# Side-chain swaps in a nanobody against a Shewanella DP-EP family protein

Target, a Shewanella DP-EP family protein or one domain of it: MLKATKSAESTPATVTVIVTVNLNVNGAPVFTYSDENIVINEETTITYALTDNTGKGLKFNGVAFCNPFDGIIDSVNVINNGDSIELTDTDKIVGTTSFQFILTNTVNTLLLVSADPQVINKNKD

Starting nanobody: EVQLAESGGGLVEPGGSLRLSCAASGRTSDISRMGWGRQAPGKQRELVATINREEKPAYVDSVKGRFTISRDNAKNTVYLQMNSLKPEDTAVYYCNALWRRRGESSKESWGQGTQVTVSS

Predicted starting complex, target first:
């Protein structure tokens, strides 16, 4: 009966989203998400876990932000050998930021970008 | 103020099955999604399956086709049916809820965990 113990320092909250990629009838990638409207108001690590139903060997390679200078997300870390990607917020800057996932594949050297920008809303409450 | 109570873990041989249960109580109307995560020895805890209010499931690659998440609306309970279990599924399994009170941030809450051991 041991609660999950955070470190002596404030440990960031965590939120995990499953990102699922399928091919549509035309063979084009389609992204779906277990959660689409994440609202944060404290230090938070958001982890996106990839489920690849395309058969194309997809891996996270990074994210591209519309404004990487807005201060909403402080860092991005590809983990689990490209099967997950973490976005970390460590400050109190409020606002809205948006980004798209960048993925590699094992079929060719071209990169896949997720079709719709993902949005993180950081509120102070 | 959502409480999560897991049950159903145990010891099973490879190829076997187990069914985990998680009952939610408290302000269950604030929950946007429930799910299951697991933490294997020496690894970080990972979410493996989710189910939202509309009963749409999502699964990570390592369990798709073998695990099925479902819910009982009358009991505020979610289930994880784990079939074709492998030694690499050995972990502490945690019930998970994503919830948000109006005007507050989204939060992930985790239960106390239940041990699943797959060993011959």
């Amino acid at each position: 009966m041991l609660k999950a113990t955070k470190s002596a320092e404030s440990t960031p909250a965590t939120v995990t989203v499953i990102v699922t990629v399928n091919l549509n009838v035309n063979g084009a990638p389609v992204f779906t998400y277990s959660d689409e409207n994440i609202v944060i108001n404290e230090e938070t690590t958001i982890t996106y876990a990839l489920t690849d139903n395309t058969g194309k060997g997809l891996k996270f390679n990074g994210v591209a932000f519309c404004n990487p200078f807005d201060g909403i997300i402080d860092s991005v870390n590809v983990i689990n050998n490209g099967d997950s990607i973490e976005l970390t917020d460590t400050d109190k800057i409020v606002g809205t930021t948006s980004f798209q996932f960048i993925l590699t594949n094992t079929v060719n050297t071209l990169l896949l970008v997720s079709a719709d920008p993902q949005v993180i809303n950081k509120n102070k409450d | 103020e959502v409480q999560l109570a897991e049950s159903g873990g145990g010891l099973v041989e490879p190829g076997g099955s187990l069914r985990l249960s998680c009952a939610a109580s408290g302000r269950t109307s604030d929950i946007s999604r429930m799910g299951w995560g697991r933490q294997a020895p020496g690894k970080q805890r990972e979410l493996v399956a989710t189910i939202n209010r509309e009963e749409k499931p999502a699964y990570v690659d390592s369990v798709k086709g073998r695990f099925t998440i479902s819910r009982d609306n009358a009991k505020n309970t979610v289930y994880l049916q784990m079939n074709s279990l492998k030694p690499e599924d050995t972990a502490v399994y945690y019930c998970n809820a994503l919830w948000r009170r109006r005007g507050e941030s989204s939060k992930e809450s985790w239960g106390q965990g239940t041990q699943v051991t797959v060993s011959s």

The site centres on the target's strand residues Val15, Thr16, Ile18 and Val39, with loop residues Asp35, Asn41 and Glu42. The nanobody's CDR3 runs alongside Val39, while its CDR2 and framework reach Ile18 and Thr51 to Asn53.

Structures and binding outcomes here are predictions from modelled interfaces, not measurements. Numbering is sequential along each chain. Every swap is in the nanobody, and each round is compared with the reference, the best design so far.

## Round 1: Arg33 to His, Ala58 to Gly, Tyr59 to Phe

These swaps are predicted to diminish binding. In the reference, Arg33 of CDR1 forms a salt bridge with the target's Asp35 and hydrogen-bonds to the Thr16 backbone. In CDR2, Ala58 rests on target Ile18 and the Tyr59 backbone bonds to Thr51. The variant cannot be placed reliably, but shorter, mostly neutral histidine probably sacrifices the bridge.

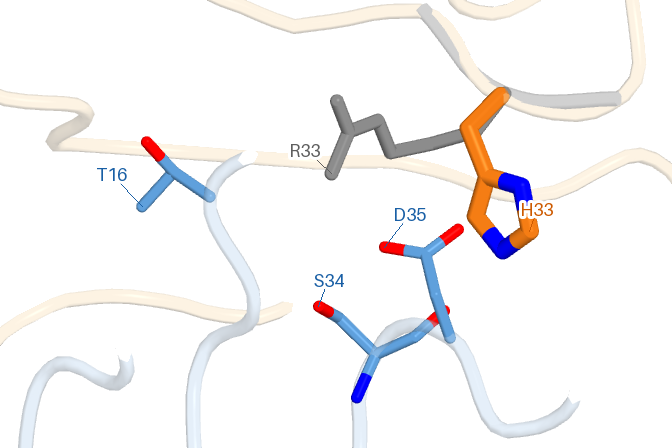
Arg33 to His overlaid on the reference pose, with the old side chain gray, the new one orange and target Thr16, Ser34 and Asp35 blue. In every panel, a dashed line is a polar contact in that particular model; a bond that most other predictions lack is treated as absent in the text.

## Round 2: Arg33 to His, Lys107 to Arg

Predicted binding is weaker. The pose is uncertain, but arginine retains the charge that CDR3's Lys107 pairs with target Glu42, so suspicion falls on His33.

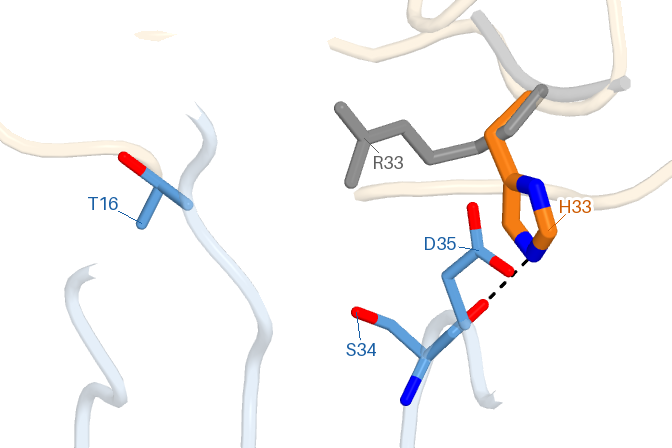
Arg33 to His beside target Thr16, Ser34 and Asp35.

## Round 3: Arg33 to Asp, Gly103 to Tyr

This variant is expected to be a weaker binder, and its placement is unclear. Aspartate could repel the target's Asp35. Gly103 in CDR3 has no lasting target contact, leaving the tyrosine's role unknown.

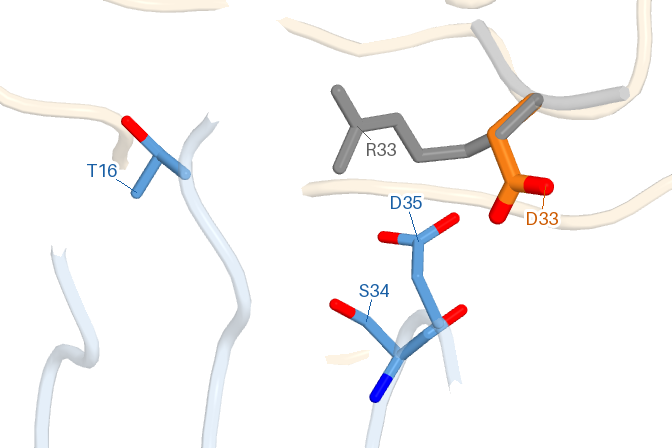
Arg33 to Asp overlaid on the reference pose, near target Thr16, Ser34 and Asp35.

## Round 4: Glu104 to Gly, Ser106 to Tyr, Lys107 to Arg

The trio is computed to be unfavorable. In the reference CDR3, Glu104 only grazes the target, whereas Ser106 hydrogen-bonds to the Val39 backbone. A bulky ring might disturb that pairing, though no dependable pose confirms it.

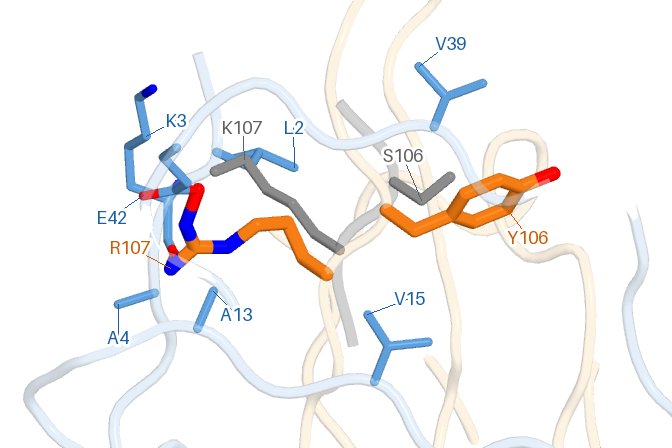
Ser106 to Tyr and Lys107 to Arg, with target residues including Val15, Val39 and Glu42.

## Round 5: Thr50 to Ser, Asn96 to Trp

The nanobody is predicted to bind worse. Thr50 of CDR2 brushes target Ile18 and Ser34, and Asn96 of CDR3 makes no regular contact. Tryptophan may not fit this arrangement, but the variant's geometry is unresolved.

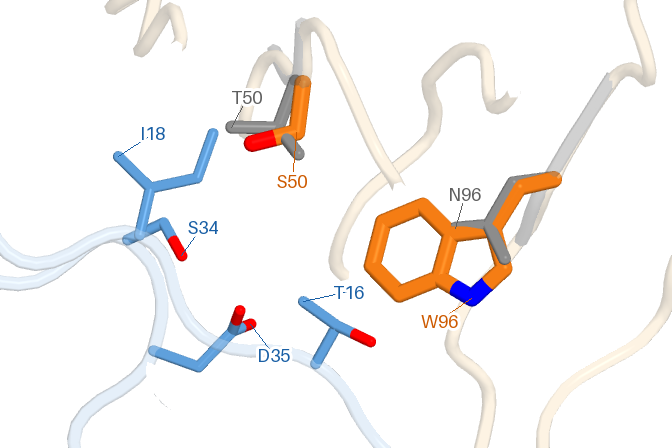
Thr50 to Ser and Asn96 to Trp overlaid on the reference pose, near target Thr16, Ile18, Ser34 and Asp35.

## Round 6: Asn96 to Trp, Glu104 to Gly

Predicted binding is again weaker, with an unreliable pose. Neither original residue touches the target much, so lost contacts explain little. Trp96 is the link with round 5.

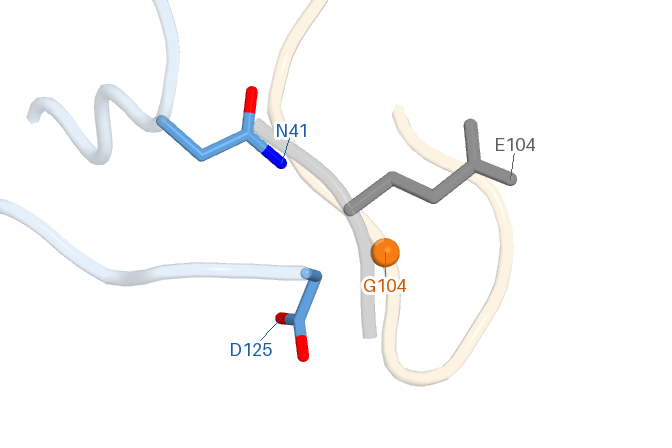
Glu104 to Gly overlaid on the reference pose, with target Asn41 and Asp125.

## Round 7: Glu104 to Gly, Ser106 to Asn, Lys107 to Arg

This combination is predicted to boost binding and becomes the reference. Asn106 keeps the backbone bonds to target Val39, Arg107 keeps the Glu42 salt bridge, and Gly104 skims Val39. The nanobody's Glu108 gains a hydrogen bond to Thr14.

Only position 106 differs from round 4, so asparagine suits it better than tyrosine, perhaps by being compact and polar. The gain over the start belongs to the three swaps together.

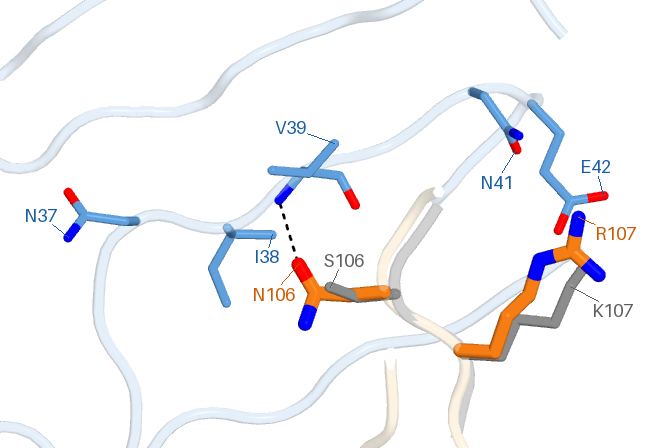
Ser106 to Asn and Lys107 to Arg beside target Asn37, Ile38, Val39, Asn41 and Glu42.

## Round 8: Arg33 to His, Ala58 to Gly

The pair is predicted to diminish binding sharply. No trustworthy pose emerges, but this reference presumably still relies on Arg33 reaching target Asp35, and glycine also removes the methyl group that meets Ile18.

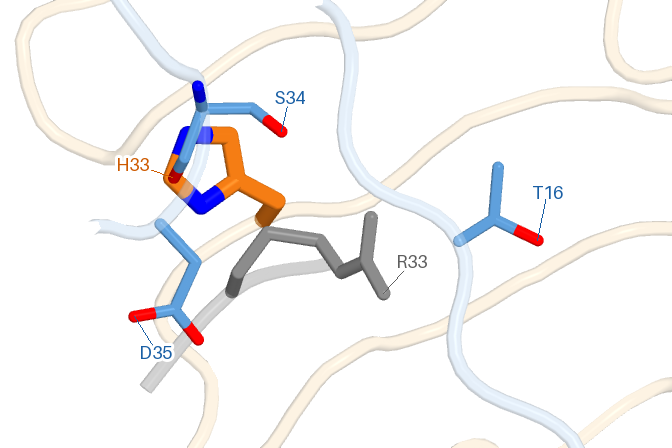
Arg33 to His near target Thr16, Ser34 and Asp35.

## Round 9: Thr50 to Ser, Asn96 to Trp

On the current reference, these swaps are computed to be highly unfavorable. Placement remains doubtful, and the revised CDR3 apparently makes no room for tryptophan.

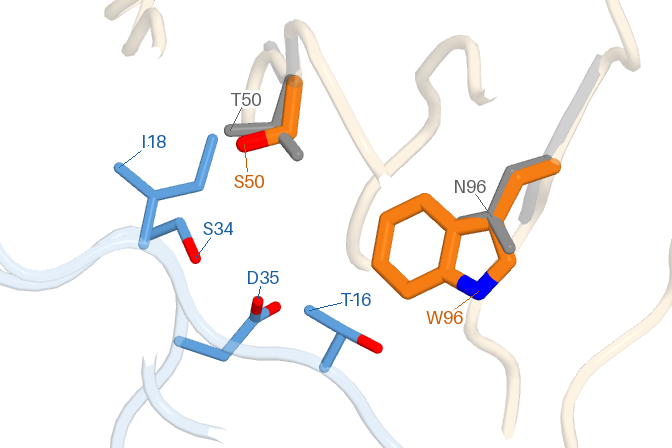
Thr50 to Ser and Asn96 to Trp overlaid on the reference pose, with target Thr16, Ile18, Ser34 and Asp35.

## Round 10: Ala58 to Pro, Tyr59 to Arg, Arg100 to Tyr

A much weaker binder is expected. All three original residues touch the target, at Ile18, Thr51 and Val39 respectively. Proline could distort the CDR2 backbone, but without a settled pose no single swap can be blamed.

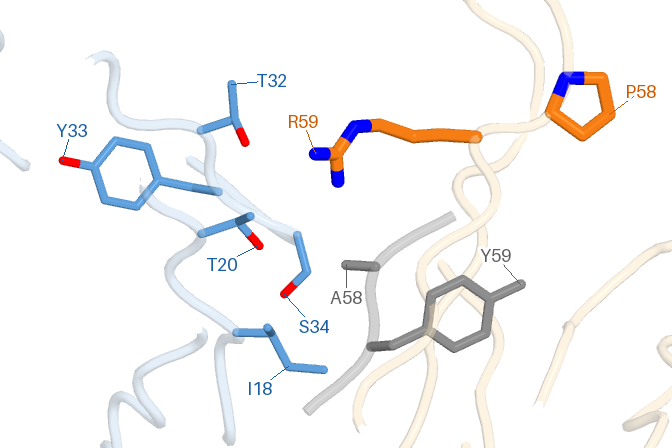
Ala58 to Pro and Tyr59 to Arg overlaid on the reference pose, near target residues including Ile18, Thr20 and Ser34.

## Round 11: Gly104 to Thr, Asn106 to Ile, Glu108 to Ile

This variant is predicted to bind far worse, and its pose is uncertain. Glu108 hydrogen-bonds to target Thr14 and the Thr16 backbone, which an isoleucine side chain cannot do. Branched residues at 104 and 106 may also crowd the loop beside Val39.

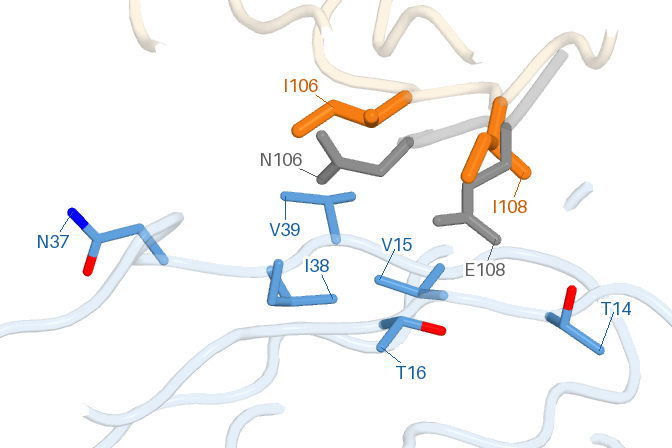
Glu108 to Ile and Asn106 to Ile overlaid on the reference pose, with target Thr14 to Thr16 and Asn37 to Val39.

## Round 12: Thr50 to Ser, Glu55 to Arg

Predicted binding is about the same, and the reference stays. Serine brushes target Ile18 and Ser34 as threonine does, and CDR2 position 55 has no lasting contact with either charge. This points toward Trp96 as the difficulty in rounds 5 and 9.

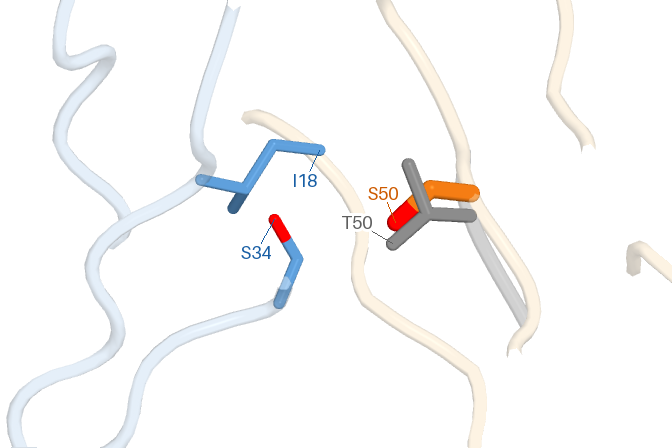
Thr50 to Ser beside target Ile18 and Ser34.

## Round 13: Ala58 to Gly, Leu98 to Pro

Predicted binding is much stronger, making this the reference. Gly58 leaves target Ile18 and grazes Thr51, while Pro98 in CDR3 gives up leucine's contacts with Val15 and Asp35.

The pose shifts. Arg33 loses its Asp35 salt bridge and lies against Ile18, and framework Leu47 leaves Thr16. Framework Gln44 now meets target Ile79, and the Arg45 backbone bonds to Asn80. The benefit plausibly comes from this repositioning, although neither swap is tested alone.

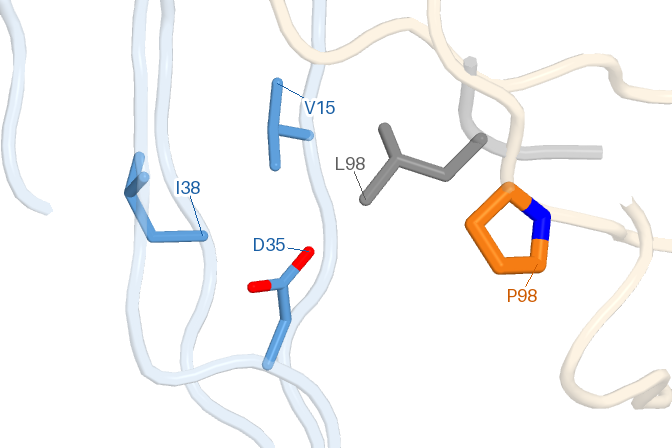
Leu98 to Pro near target Val15, Asp35 and Ile38.

## Round 14: Arg33 to His, Asn96 to Trp

The result is expected to be a stronger binder and takes over as the reference. His33 gives up arginine's bond to the target's Thr16 backbone and sits against Ile18 and Ser34. Trp96 covers Thr16 and Ile18, where asparagine made no regular contact.

Both swaps appeared earlier in unfavorable variants. Now position 33 has no salt bridge to lose, and the shifted pose or the smaller histidine may leave space for tryptophan on this largely nonpolar patch.

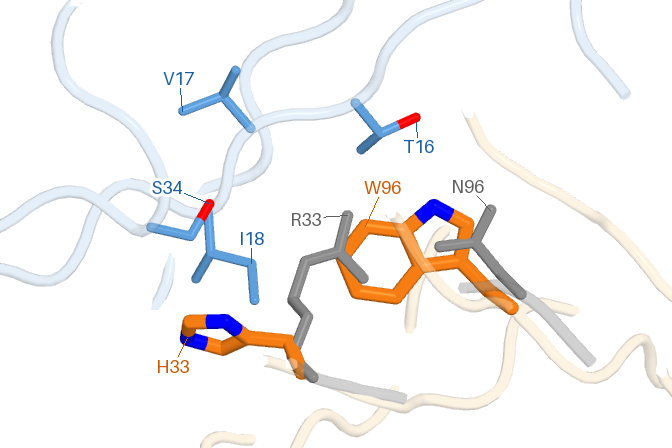
Arg33 to His and Asn96 to Trp with target Thr16, Val17, Ile18 and Ser34.

## Round 15: Thr50 to Ser, Tyr59 to Phe

These swaps are computed to be roughly neutral and are not kept. Ser50 preserves the contact with target Ile18, and Phe59 only skims Leu50 and Thr51. The nanobody's Leu47 gains contact with Ile18 and Ser105 bonds to Asn41, but Arg45 loses its bond to Asn80.

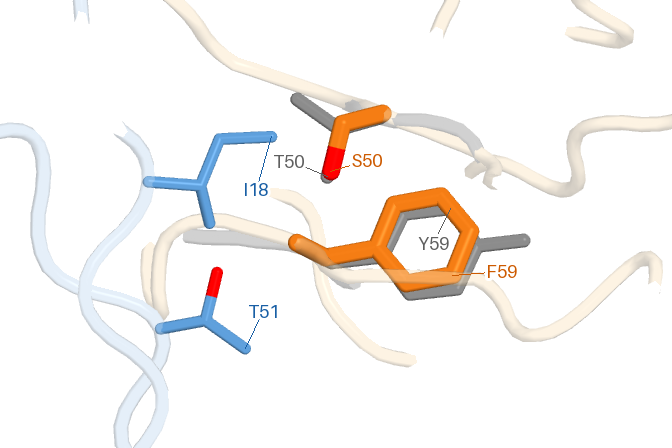
Thr50 to Ser and Tyr59 to Phe near target Ile18 and Thr51.

## Round 16: Thr50 to Ser, Tyr59 to Phe, Gly103 to Met

Predicted binding is essentially unchanged, so the reference stands. Ser50, Phe59 and Leu47 behave as in round 15, and Met103, like glycine, finds no steady partner on the target.

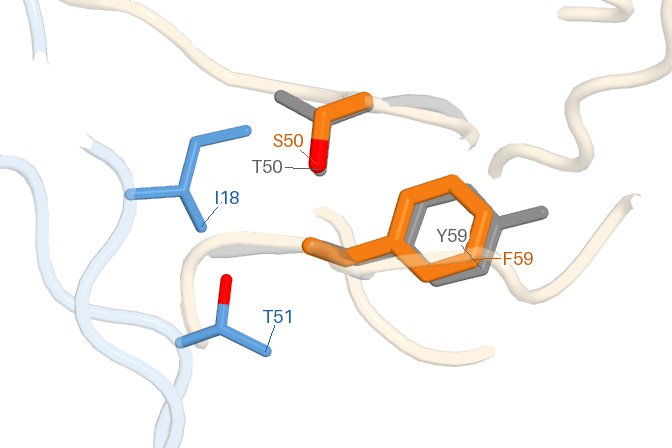
Thr50 to Ser and Tyr59 to Phe beside target Ile18 and Thr51.

## The final design

The best design comes from round 14 and carries His33, Gly58, Trp96, Pro98, Gly104, Asn106 and Arg107. It is predicted to bind far better than the start, with a confidently modelled interface.

Final nanobody: EVQLAESGGGLVEPGGSLRLSCAASGRTSDISHMGWGRQAPGKQRELVATINREEKPGYVDSVKGRFTISRDNAKNTVYLQMNSLKPEDTAVYYCWAPWRRRGGSNRESWGQGTQVTVSS

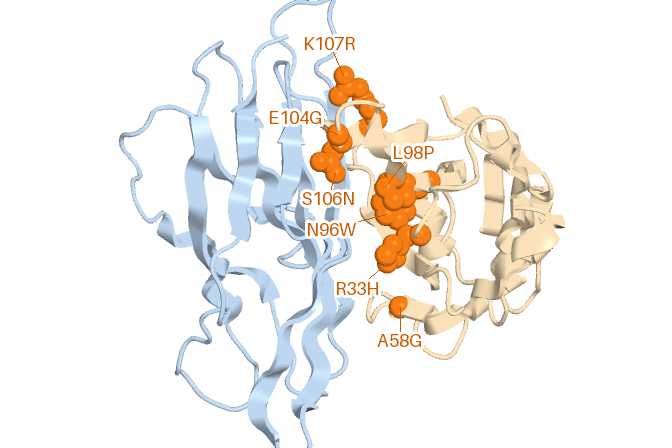
The final complex, with the target pale blue, the nanobody pale orange and side chains that differ from the start as orange spheres.

## What this target wants

The predictions favor a polar CDR3 along the target's strands. Compact Asn106 pairs with the Val39 backbone and hydrogen-bonds to Asp35, while Glu108 bonds to Thr14 and Thr16. Positive side chains answer the target's acids, with Arg100 at Asp35 and Arg107 at Glu42.

Around target Ile18, the models favor His33 and Trp96 together, in the pose reached with Gly58 and Pro98. Thr50 adds contact there, and serine seems to serve equally. The framework extends the interface to target Ala49, Asp52, Ile79 and Asn80.

The predictions argue against tyrosine at 106, against isoleucines at 106 and 108 combined with Thr104, and against replacing Arg33 or adding Trp96 while Arg33 still bridges to Asp35. The tested swaps at 55 and 103 offer no predicted gain. The nanobody's Glu46 and Asp61 remain near like charges, target Asp83 and Asp52 respectively, and relieving those pairings is untested.